# Tuning a minibinder against a HypC/HybG/HupF chaperone

The target is a HypC/HybG/HupF family hydrogenase formation chaperone from Gammaproteobacteria.

Target sequence: MCLGVPAQIIAIADAEQQLVTVSLNGLKRDVNAACVWTETPETLLEQWVLVHVGFALAIVSEQEANETLELIQQMGCNDEIH

Starting binder: SDDEAIRALIRRVEEAWRELVRLLKELLRAGRGEGSEELRRRIREAMREFTRLAEELIREVERRKRRRQ

Predicted structure:
């Protein structure tokens, strides 16, 4: 995987381990949010993040996330099921 | 400080990602393959740079967690 994939934080999965649940196209997975973790982790809910190798690396705007997802779809770099 | 190093790496990751996105947009707009070999080379370089910075950020964050434990 060569491009960070945007996904939306929908839950705090484990605050002690700094894990959040992200969603992209209805697919959910837990990722390590240590890079973006704050003292008020509930503020992460609904934020879009760049995901790379199981880590949320940075918060991005919804507009940037949508533009990137559109590019991924057009370039055929999206994460195909199968 | 370590906090400043992490913030700087995050900024560099964001910048590298935005540059990669910009180049991909340029490739799609070029559409016809004219001169696209150079653009494809620049994209490969940007992907490597993003990956390098992203993995450095991850290593630094994990290193700091170990020190805190």
């Amino acid at each position: 995987m060569c491009l960070g994939v945007p996904a939306q934080i929908i839950a705090i999965a484990d605050a002690e381990q700094q894990l959040v649940t992200v969603s992209l196209n209805g697919l959910k997975r837990d990722v390590n949010a240590a890079c973006v973790w704050t003292e008020t982790p509930e503020t992460l809910l609904e934020q879009w993040v760049l995901v790379h190798v199981g880590f949320a690396l940075a918060i991005v705007s919804e507009q940037e996330a949508n533009e990137t997802l559109e590019l991924i779809q057009q370039m055929g770099c999206n994460d195909e099921i199968h | 400080s370590d906090d400043e190093a992490i913030r700087a790496l995050i900024r560099r990751v964001e910048e590298a990602w935005r540059e990669l996105v910009r180049l991909l947009k340029e490739l799609l707009r070029a559409g016809r393959g004219e001169g696209s070999e150079e653009l494809r080379r620049r994209i490969r370089e940007a992907m490597r740079e993003f990956t390098r910075l992203a993995e450095e950020l991850i290593r630094e964050v994990e290193r700091r967690k170990r020190r805190r434990q």

None of these binders has been made or assayed, so all structures and binding effects are predictions.

## The hydrophobic faces of the two helices

Variant 1 changes the starting binder, the first parent, by I10M, V21Y and I58Q. On helix 1, I10 grazes target C35, L57 and A58, and V21 rests on target L71. On helix 2, I58 lies against target F55 and L57. The variant is predicted to bind far worse and is dropped. It has no reliable bound structure to inspect, but tyrosine may crowd a valine-sized space, and polar glutamine may suit the hydrophobic patch poorly.

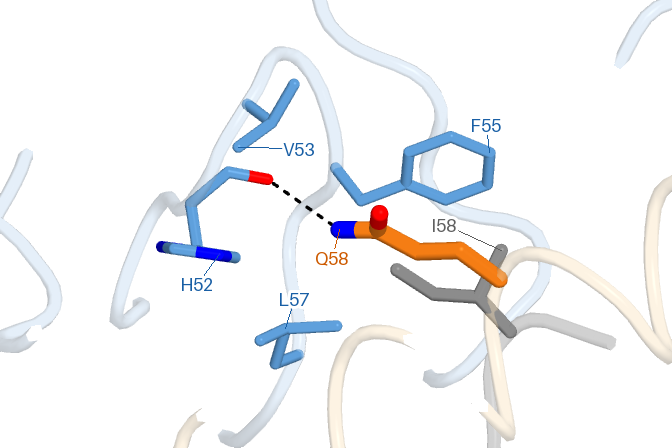
I58Q beside target H52, V53, F55 and L57, with the old side chain gray, the new one orange and the target's residues blue. Only one of the repeated predictions is pictured each time, with dashes for its possible hydrogen bonds; some don't hold up in repeat predictions, and the text doesn't count them.

Variant 2 carries L28G, M47L and F50H. L28, on helix 1, meets target Q74 and M75. On helix 2, M47 touches target C2, and F50 covers target G4 and L57. The set is predicted to be very harmful, and the binder cannot be placed with confidence. Glycine removes a side chain and loosens helices, while histidine is more polar than phenylalanine, so both helices may lose hydrophobic contact.

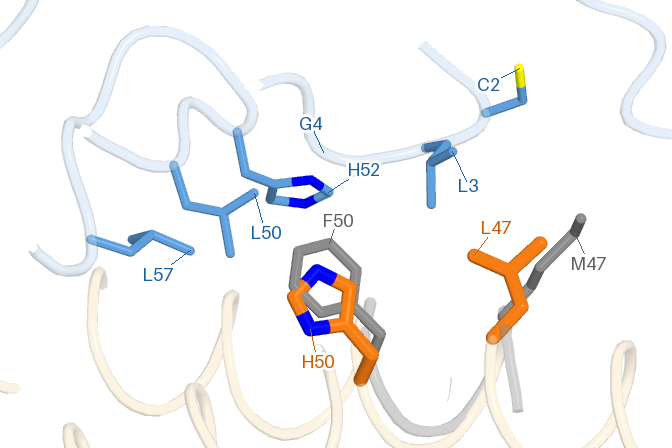
F50H and M47L near target C2, L3, G4, L50, H52 and L57.

## Helix 2 and the target's strands

Variant 3 pairs A46Q with K65Q. A46 has no lasting target contact, and K65, near the end of helix 2, only brushes target Q17, Q18, N32 and A34. The pair is predicted to be harmless but no improvement, so the parent stays. Q65 hydrogen-bonds to target Q18 and N32 and rests on target A34. Binder I10 gains target C35, while binder F50 loses target L57. New hydrogen bonds need not pay, since they replace bonds to water.

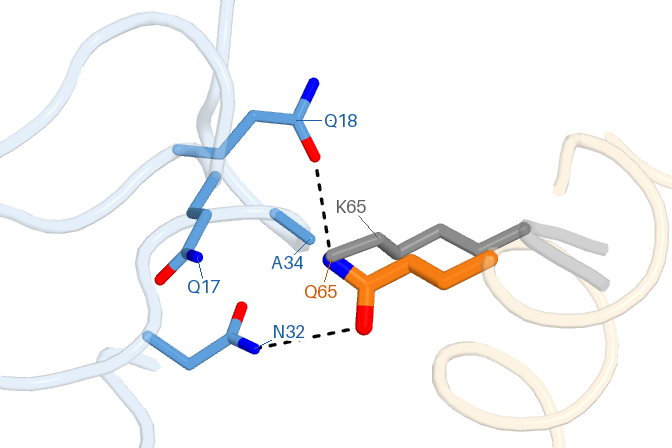
K65Q with target Q17, Q18, N32 and A34.

Variant 4 brings L20M, L57F and I58S. Binder L20 touches target L3, binder L57 meets target C35 and the target's own L57, and I58 covers target F55 and L57. Predicted binding is far worse, with no dependable pose. Phenylalanine may be too bulky here, and serine too small and polar, although the effects cannot be separated.

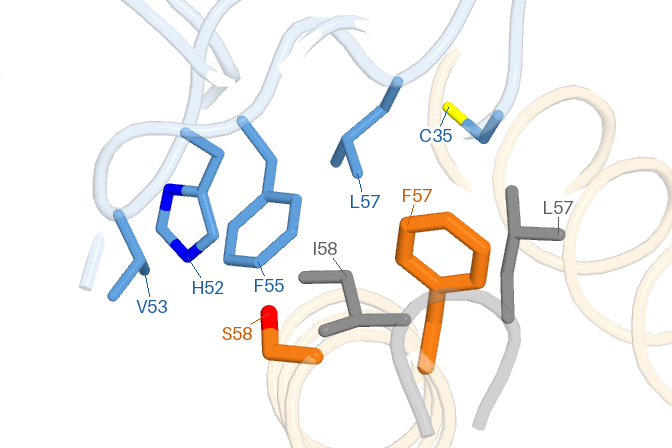
Binder L57F and I58S near target C35, H52, V53, F55 and L57.

Variant 5 combines E4A, V13T and E55D. E4 has no steady partner, V13 on helix 1 sits against target L57, and E55 on helix 2 skims target H52. It is predicted to bind worse. D55 gains a hydrogen bond to target H52, but T13 hardly reaches target L57, and binder M47 loses target C2. Replacing a valine methyl with a hydroxyl beside a leucine is a plausible cost.

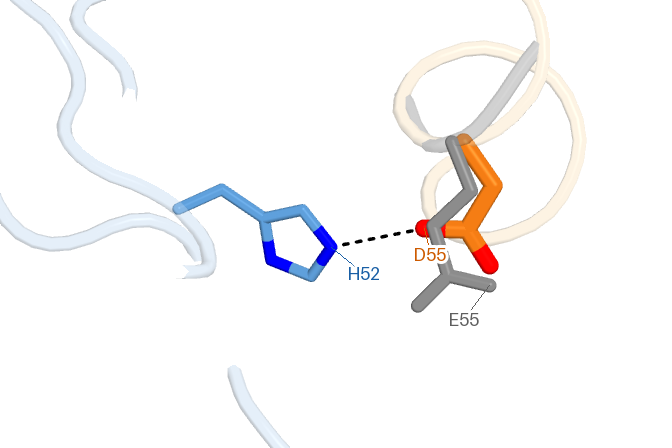
E55D beside target H52.

Variant 6 makes F50W and I58V. Both old residues touch target L57, with F50 also on target G4 and I58 on target F55. The pair is predicted to be harmful. W50 spans target L3, G4 and H52, while V58 keeps only target F55. Binder V13 also loses target L57, and binder A54 loses target H52. The larger ring's reach may not repay the lost packing around that leucine.

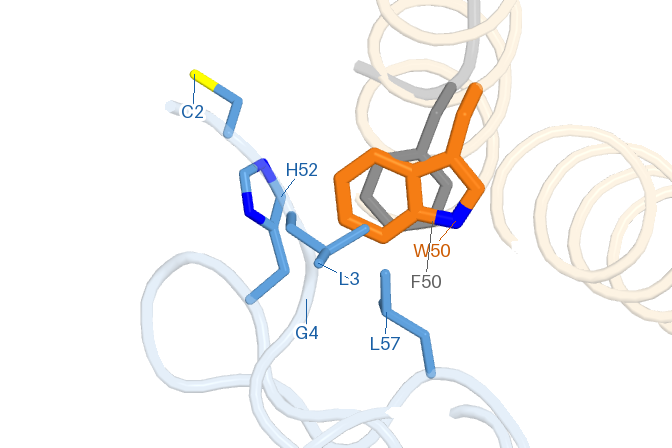
F50W among target C2, L3, G4, H52 and L57.

Variant 7 introduces V13F, T51N and E55H. V13 contacts target L57, T51 lightly touches target C2 and H52, and E55 grazes that same histidine. The variant is predicted to bind worse. F13 reaches target L57 and A58, N51 meets target M1 and hydrogen-bonds to target H52, and H55 remains peripheral. Binder K65 gains a backbone hydrogen bond at target Q17. However, binder E14 loses target A58, and F50 loses target G4 and L57, suggesting that added bulk displaces existing packing.

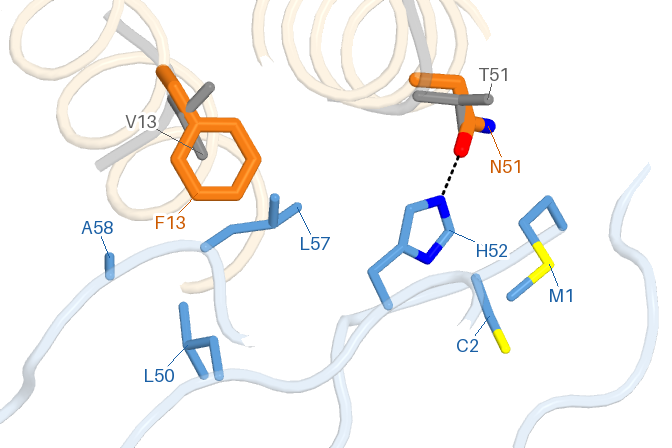
V13F and T51N with target M1, C2, L50, H52, L57 and A58.

Variant 8 contains F50A, L57F and K65G. F50 lies over target G4 and L57, binder L57 meets target C35 and L57, and K65 skims the edge around target Q18. These changes are predicted to be very harmful, and no trustworthy complex emerges. Alanine may leave a cavity, phenylalanine may crowd its neighbors, and glycine may fray the helix end.

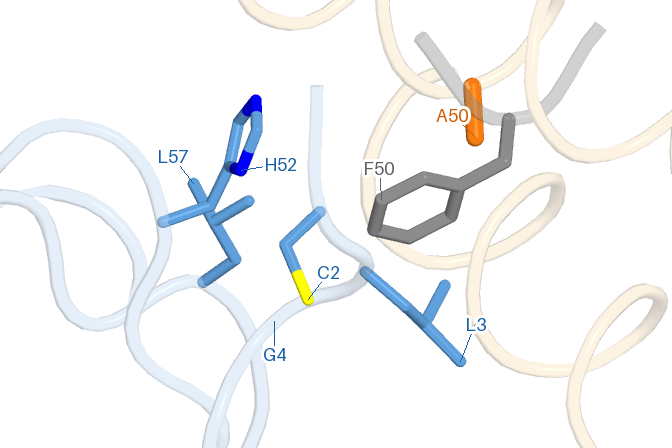
F50A near target C2, L3, G4, H52 and L57.

## Around the target's helix and N-terminus

Variant 9 makes W17E, A54V and E62I. W17, in the middle of helix 1, spreads across target L50, V60, E64 and T68. A54 touches target H52, and E62 touches target F55. It is predicted to bind far worse, and its placement is uncertain. A likely contributor is the exchange of a broad ring for a negative charge, set among hydrophobic residues and beside acidic target E64.

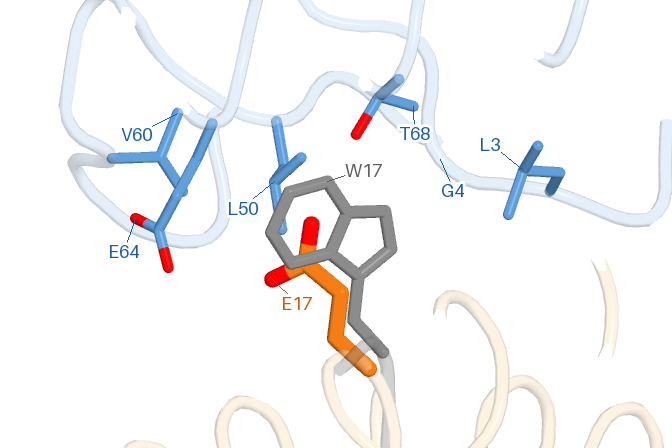
W17E, laid onto the parent's pose, with target L3, G4, L50, V60, E64 and T68.

Variant 10 joins F50W and E55D, replacing the ring on target G4 and L57 and the glutamate that grazes target H52. The combination is predicted to be harmful. W50 again covers target L3, G4 and H52, and D55 hydrogen-bonds to the histidine. On the other helix, V13 loses target L57 and W17 loses target E64, so fitting the new residues may disturb helix 1 in this parent.

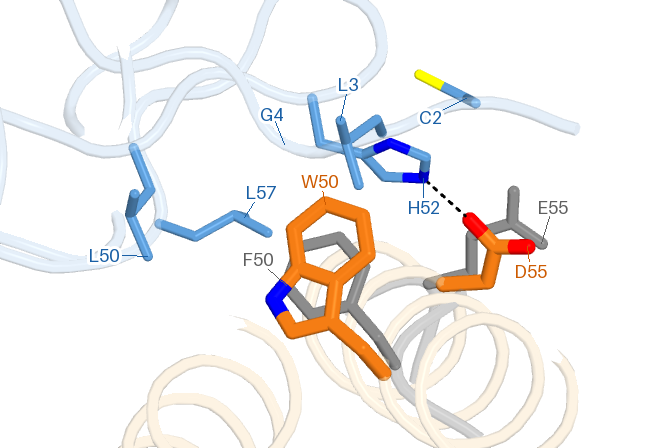
F50W and E55D with target C2, L3, G4, L50, H52 and L57.

Variant 11 alters one stripe of helix 1 through V21N, K25G and L28R. V21 and K25 rest on target L71, K25 forms a salt bridge with target E67, and L28 meets target Q74 and M75. The variant is predicted to bind far worse, with no reliable docking. The changes remove the bridging lysine and much nonpolar surface, which probably loosens the hold on the target's helix.

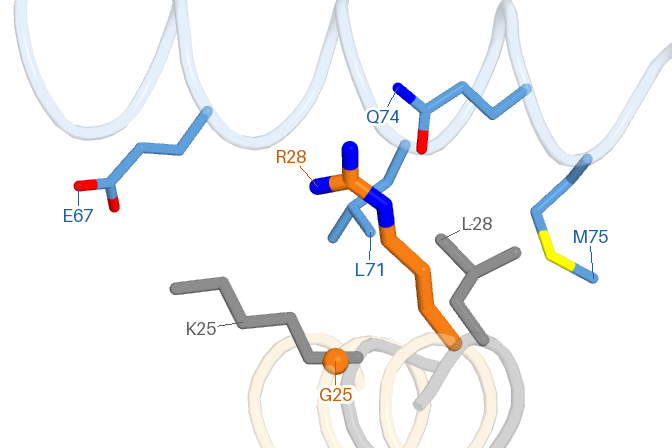
L28R and K25G facing target E67, L71, Q74 and M75.

Variant 12 carries A46Q, M47R and R68N, all on helix 2. M47 lies against target C2, while A46 and R68 have no steady target partners. It is predicted to bind far better and becomes the parent. The contacts do not explain this: R47 only brushes target M1, C2 and I81, and Q46 and N68 remain unengaged. A46Q also appears in the neutral variant 3, which hints at the other changes without isolating either.

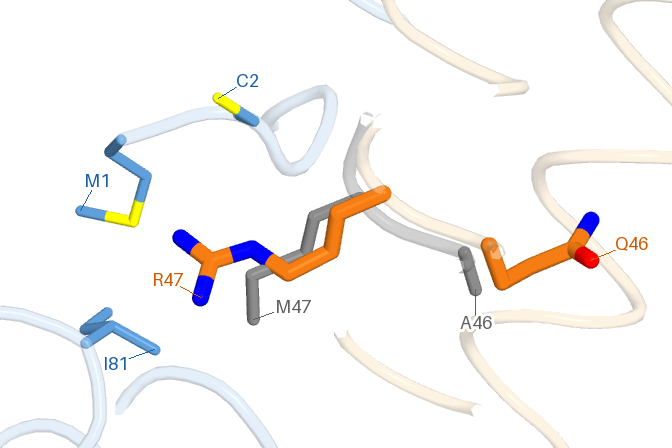
M47R and A46Q with target M1, C2 and I81.

## The patch around target L57 and its edges

Variant 13 adds V13Y, L57I and K65Y to the new parent. V13 touches target L57, binder L57 touches target C35 and L57, and K65 now hydrogen-bonds to the backbone of target Q17. The set is predicted to be very harmful. Y13 reaches target L50, L57 and A58, and Y65 bonds to target N32, but I57 lacks the contact with target C35. Among other shifts, binder F50 trades target G4 and H52 for L3, and binder L24 loses target M75. As in variant 7, a ring at position 13 may force unfavorable repacking.

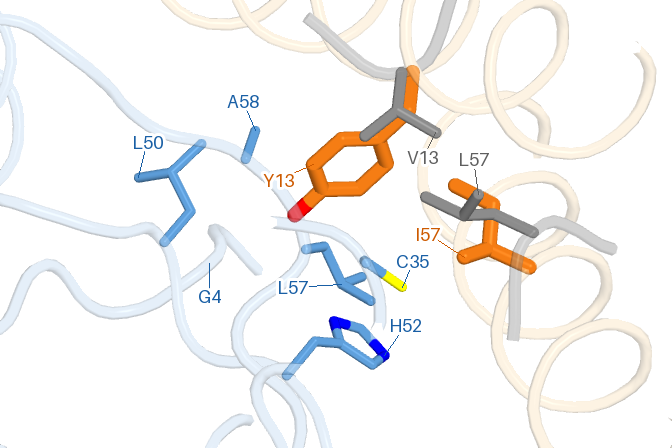
Binder V13Y and L57I near target G4, C35, L50, H52, L57 and A58.

Variant 14 makes L28V, L57F and I58P. In this parent L28 rests on target L71 and Q74, while binder L57 and I58 together cover target C35, F55 and L57. Predicted binding is far worse, and the model finds no convincing arrangement. Proline probably disrupts helix 2, since it cannot donate a backbone hydrogen bond. Each variant containing L57F has fared very badly, though always alongside other suspect changes.

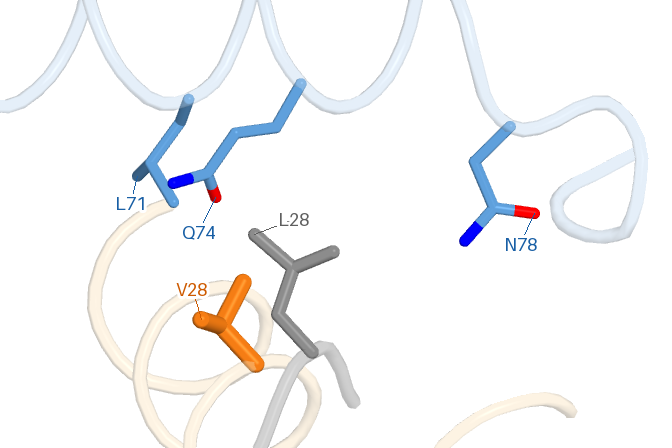
L28V beside target L71, Q74 and N78.

Variant 15 combines E55D, E60R and K65Q. Neither glutamate has a steady target contact here, and K65 bonds to the backbone of target Q17. The changes are predicted to be helpful and are carried forward. D55 hydrogen-bonds to target H52, and Q65 bonds to target Q18 and N32 while touching A34. Binder R64 gains a bond to the backbone of target A34 and I10 gains target C35, although V21 loses target L71 and F50 loses target L57. The polar contacts may add up, but earlier variants with E55D or K65Q show no gain, so E60R or the different parent may matter.

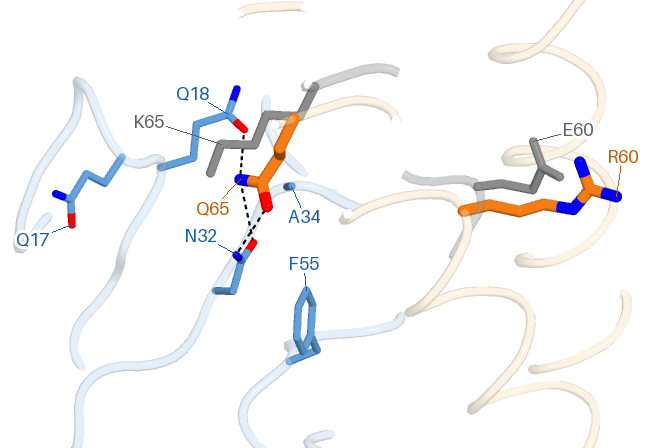
K65Q and E60R with target Q17, Q18, N32, A34 and F55.

## Facing target G4, H52 and F55

Variant 16 gives this parent I43V, F50W and I58V. I43 has no persistent target contact, F50 sits on target G4, and I58 meets target F55 and L57. It is predicted to bind about as well, and the parent is kept. W50 covers target L3, G4 and H52, V58 touches target V53 and F55, and binder V21 regains target L71. These gains may be offset as binder V13 loses target L57, and binder V61 and R64 lose target A34.

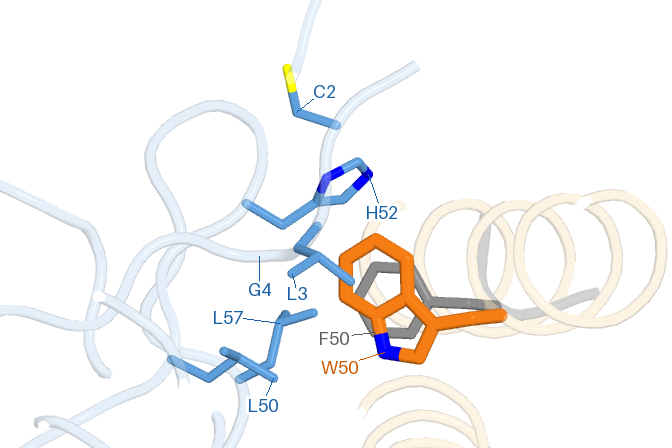
F50W with target C2, L3, G4, L50, H52 and L57.

Variant 17 pairs E14L with F50W. E14, on helix 1, rests on target A58, and F50 on target G4. The variant is predicted to bind better and becomes the parent. W50 again spans target L3, G4 and H52, L14 only skims target L50, A58, I59 and V60, and binder V13 loses target L57. Removing a charge beside that nonpolar surface may help. F50W has now appeared in worse, neutral and better variants with the same partners, so its value seems to depend on its company.

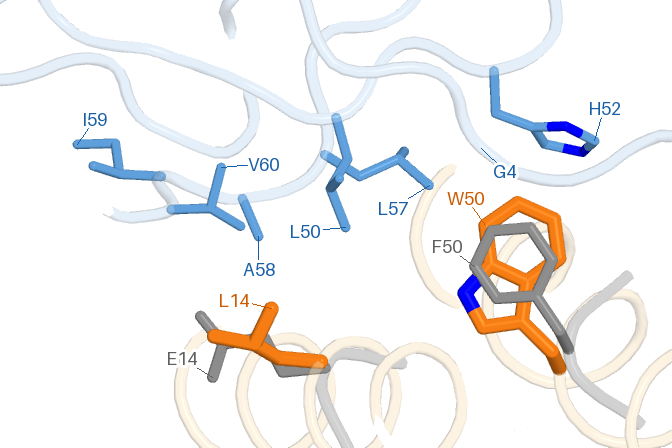
F50W and E14L near target G4, L50, H52, L57, A58, I59 and V60.

Variant 18 introduces L39I, E49R and I58V. L39 and E49 make no lasting target contact, while I58 lies on target F55 and L57. The set is predicted to be harmless, without a gain, and is not adopted. I39 and R49 stay unengaged, and V58 meets target V53 and F55. Valine probably preserves enough branched hydrophobic surface in this parent.

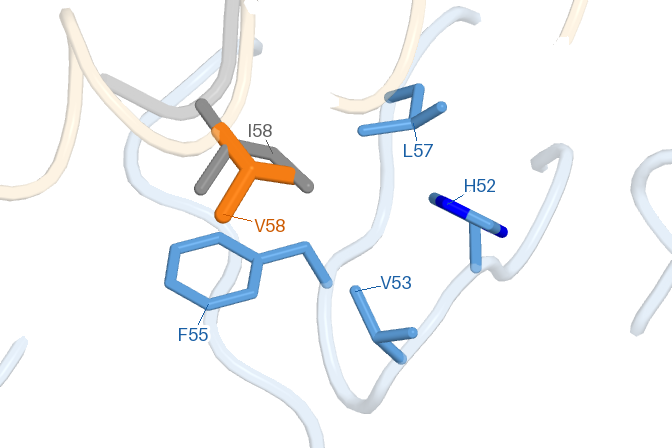
I58V beside target H52, V53, F55 and L57.

## The whole interface

The best design is variant 17, which is predicted to bind far better than the start and has a confidently modelled interface. It carries E14L, A46Q, M47R, F50W, E55D, E60R, K65Q and R68N.

Final binder: SDDEAIRALIRRVLEAWRELVRLLKELLRAGRGEGSEELRRRIREQRREWTRLADELIRRVERRQRRNQ

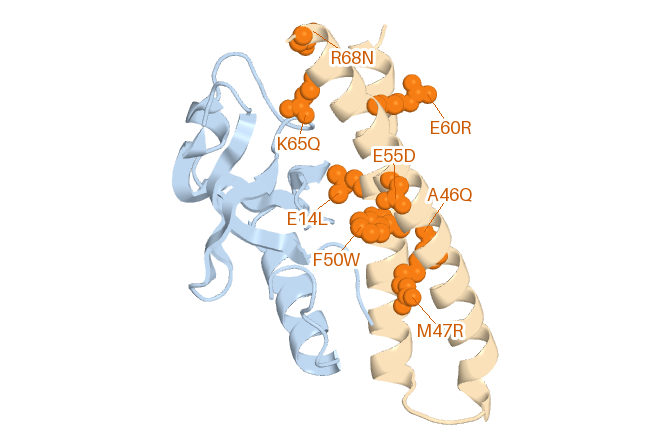
The final complex, with the target pale blue, the binder pale orange and the side chains that differ from the start as orange spheres.

The predictions favor a closely fitted hydrophobic face with polar contacts at its edges. On helix 1, they favor a large aromatic at binder position 17, where tryptophan covers target L3, L50, V60 and T68 and hydrogen-bonds to the backbone of target G4. Binder I10 rests on target C35 and A58, and leucines at 20, 24 and 28 cover the target's N-terminus and helix. Positively charged binder R18 and K25 pair with target E64 and E67.

On helix 2, the favored residues are phenylalanine or, in a suitable background, tryptophan at 50, a small alanine at 54, and aliphatic side chains at 57, 58 and 61 against target A34, C35, F55 and L57. Binder D55 and Q65 supply hydrogen bonds to target H52, Q18 and N32. Binder Q46, R47 and N68 are worth keeping as a group, although their large predicted benefit is unexplained.

The predictions disfavor variants with aromatic rings at binder 13, 21 or 57, small or polar replacements at 17, 28 or 50, polar residues at 58, or glycine or proline within the helices. Because every variant combines changes, these are patterns rather than proven effects of single residues.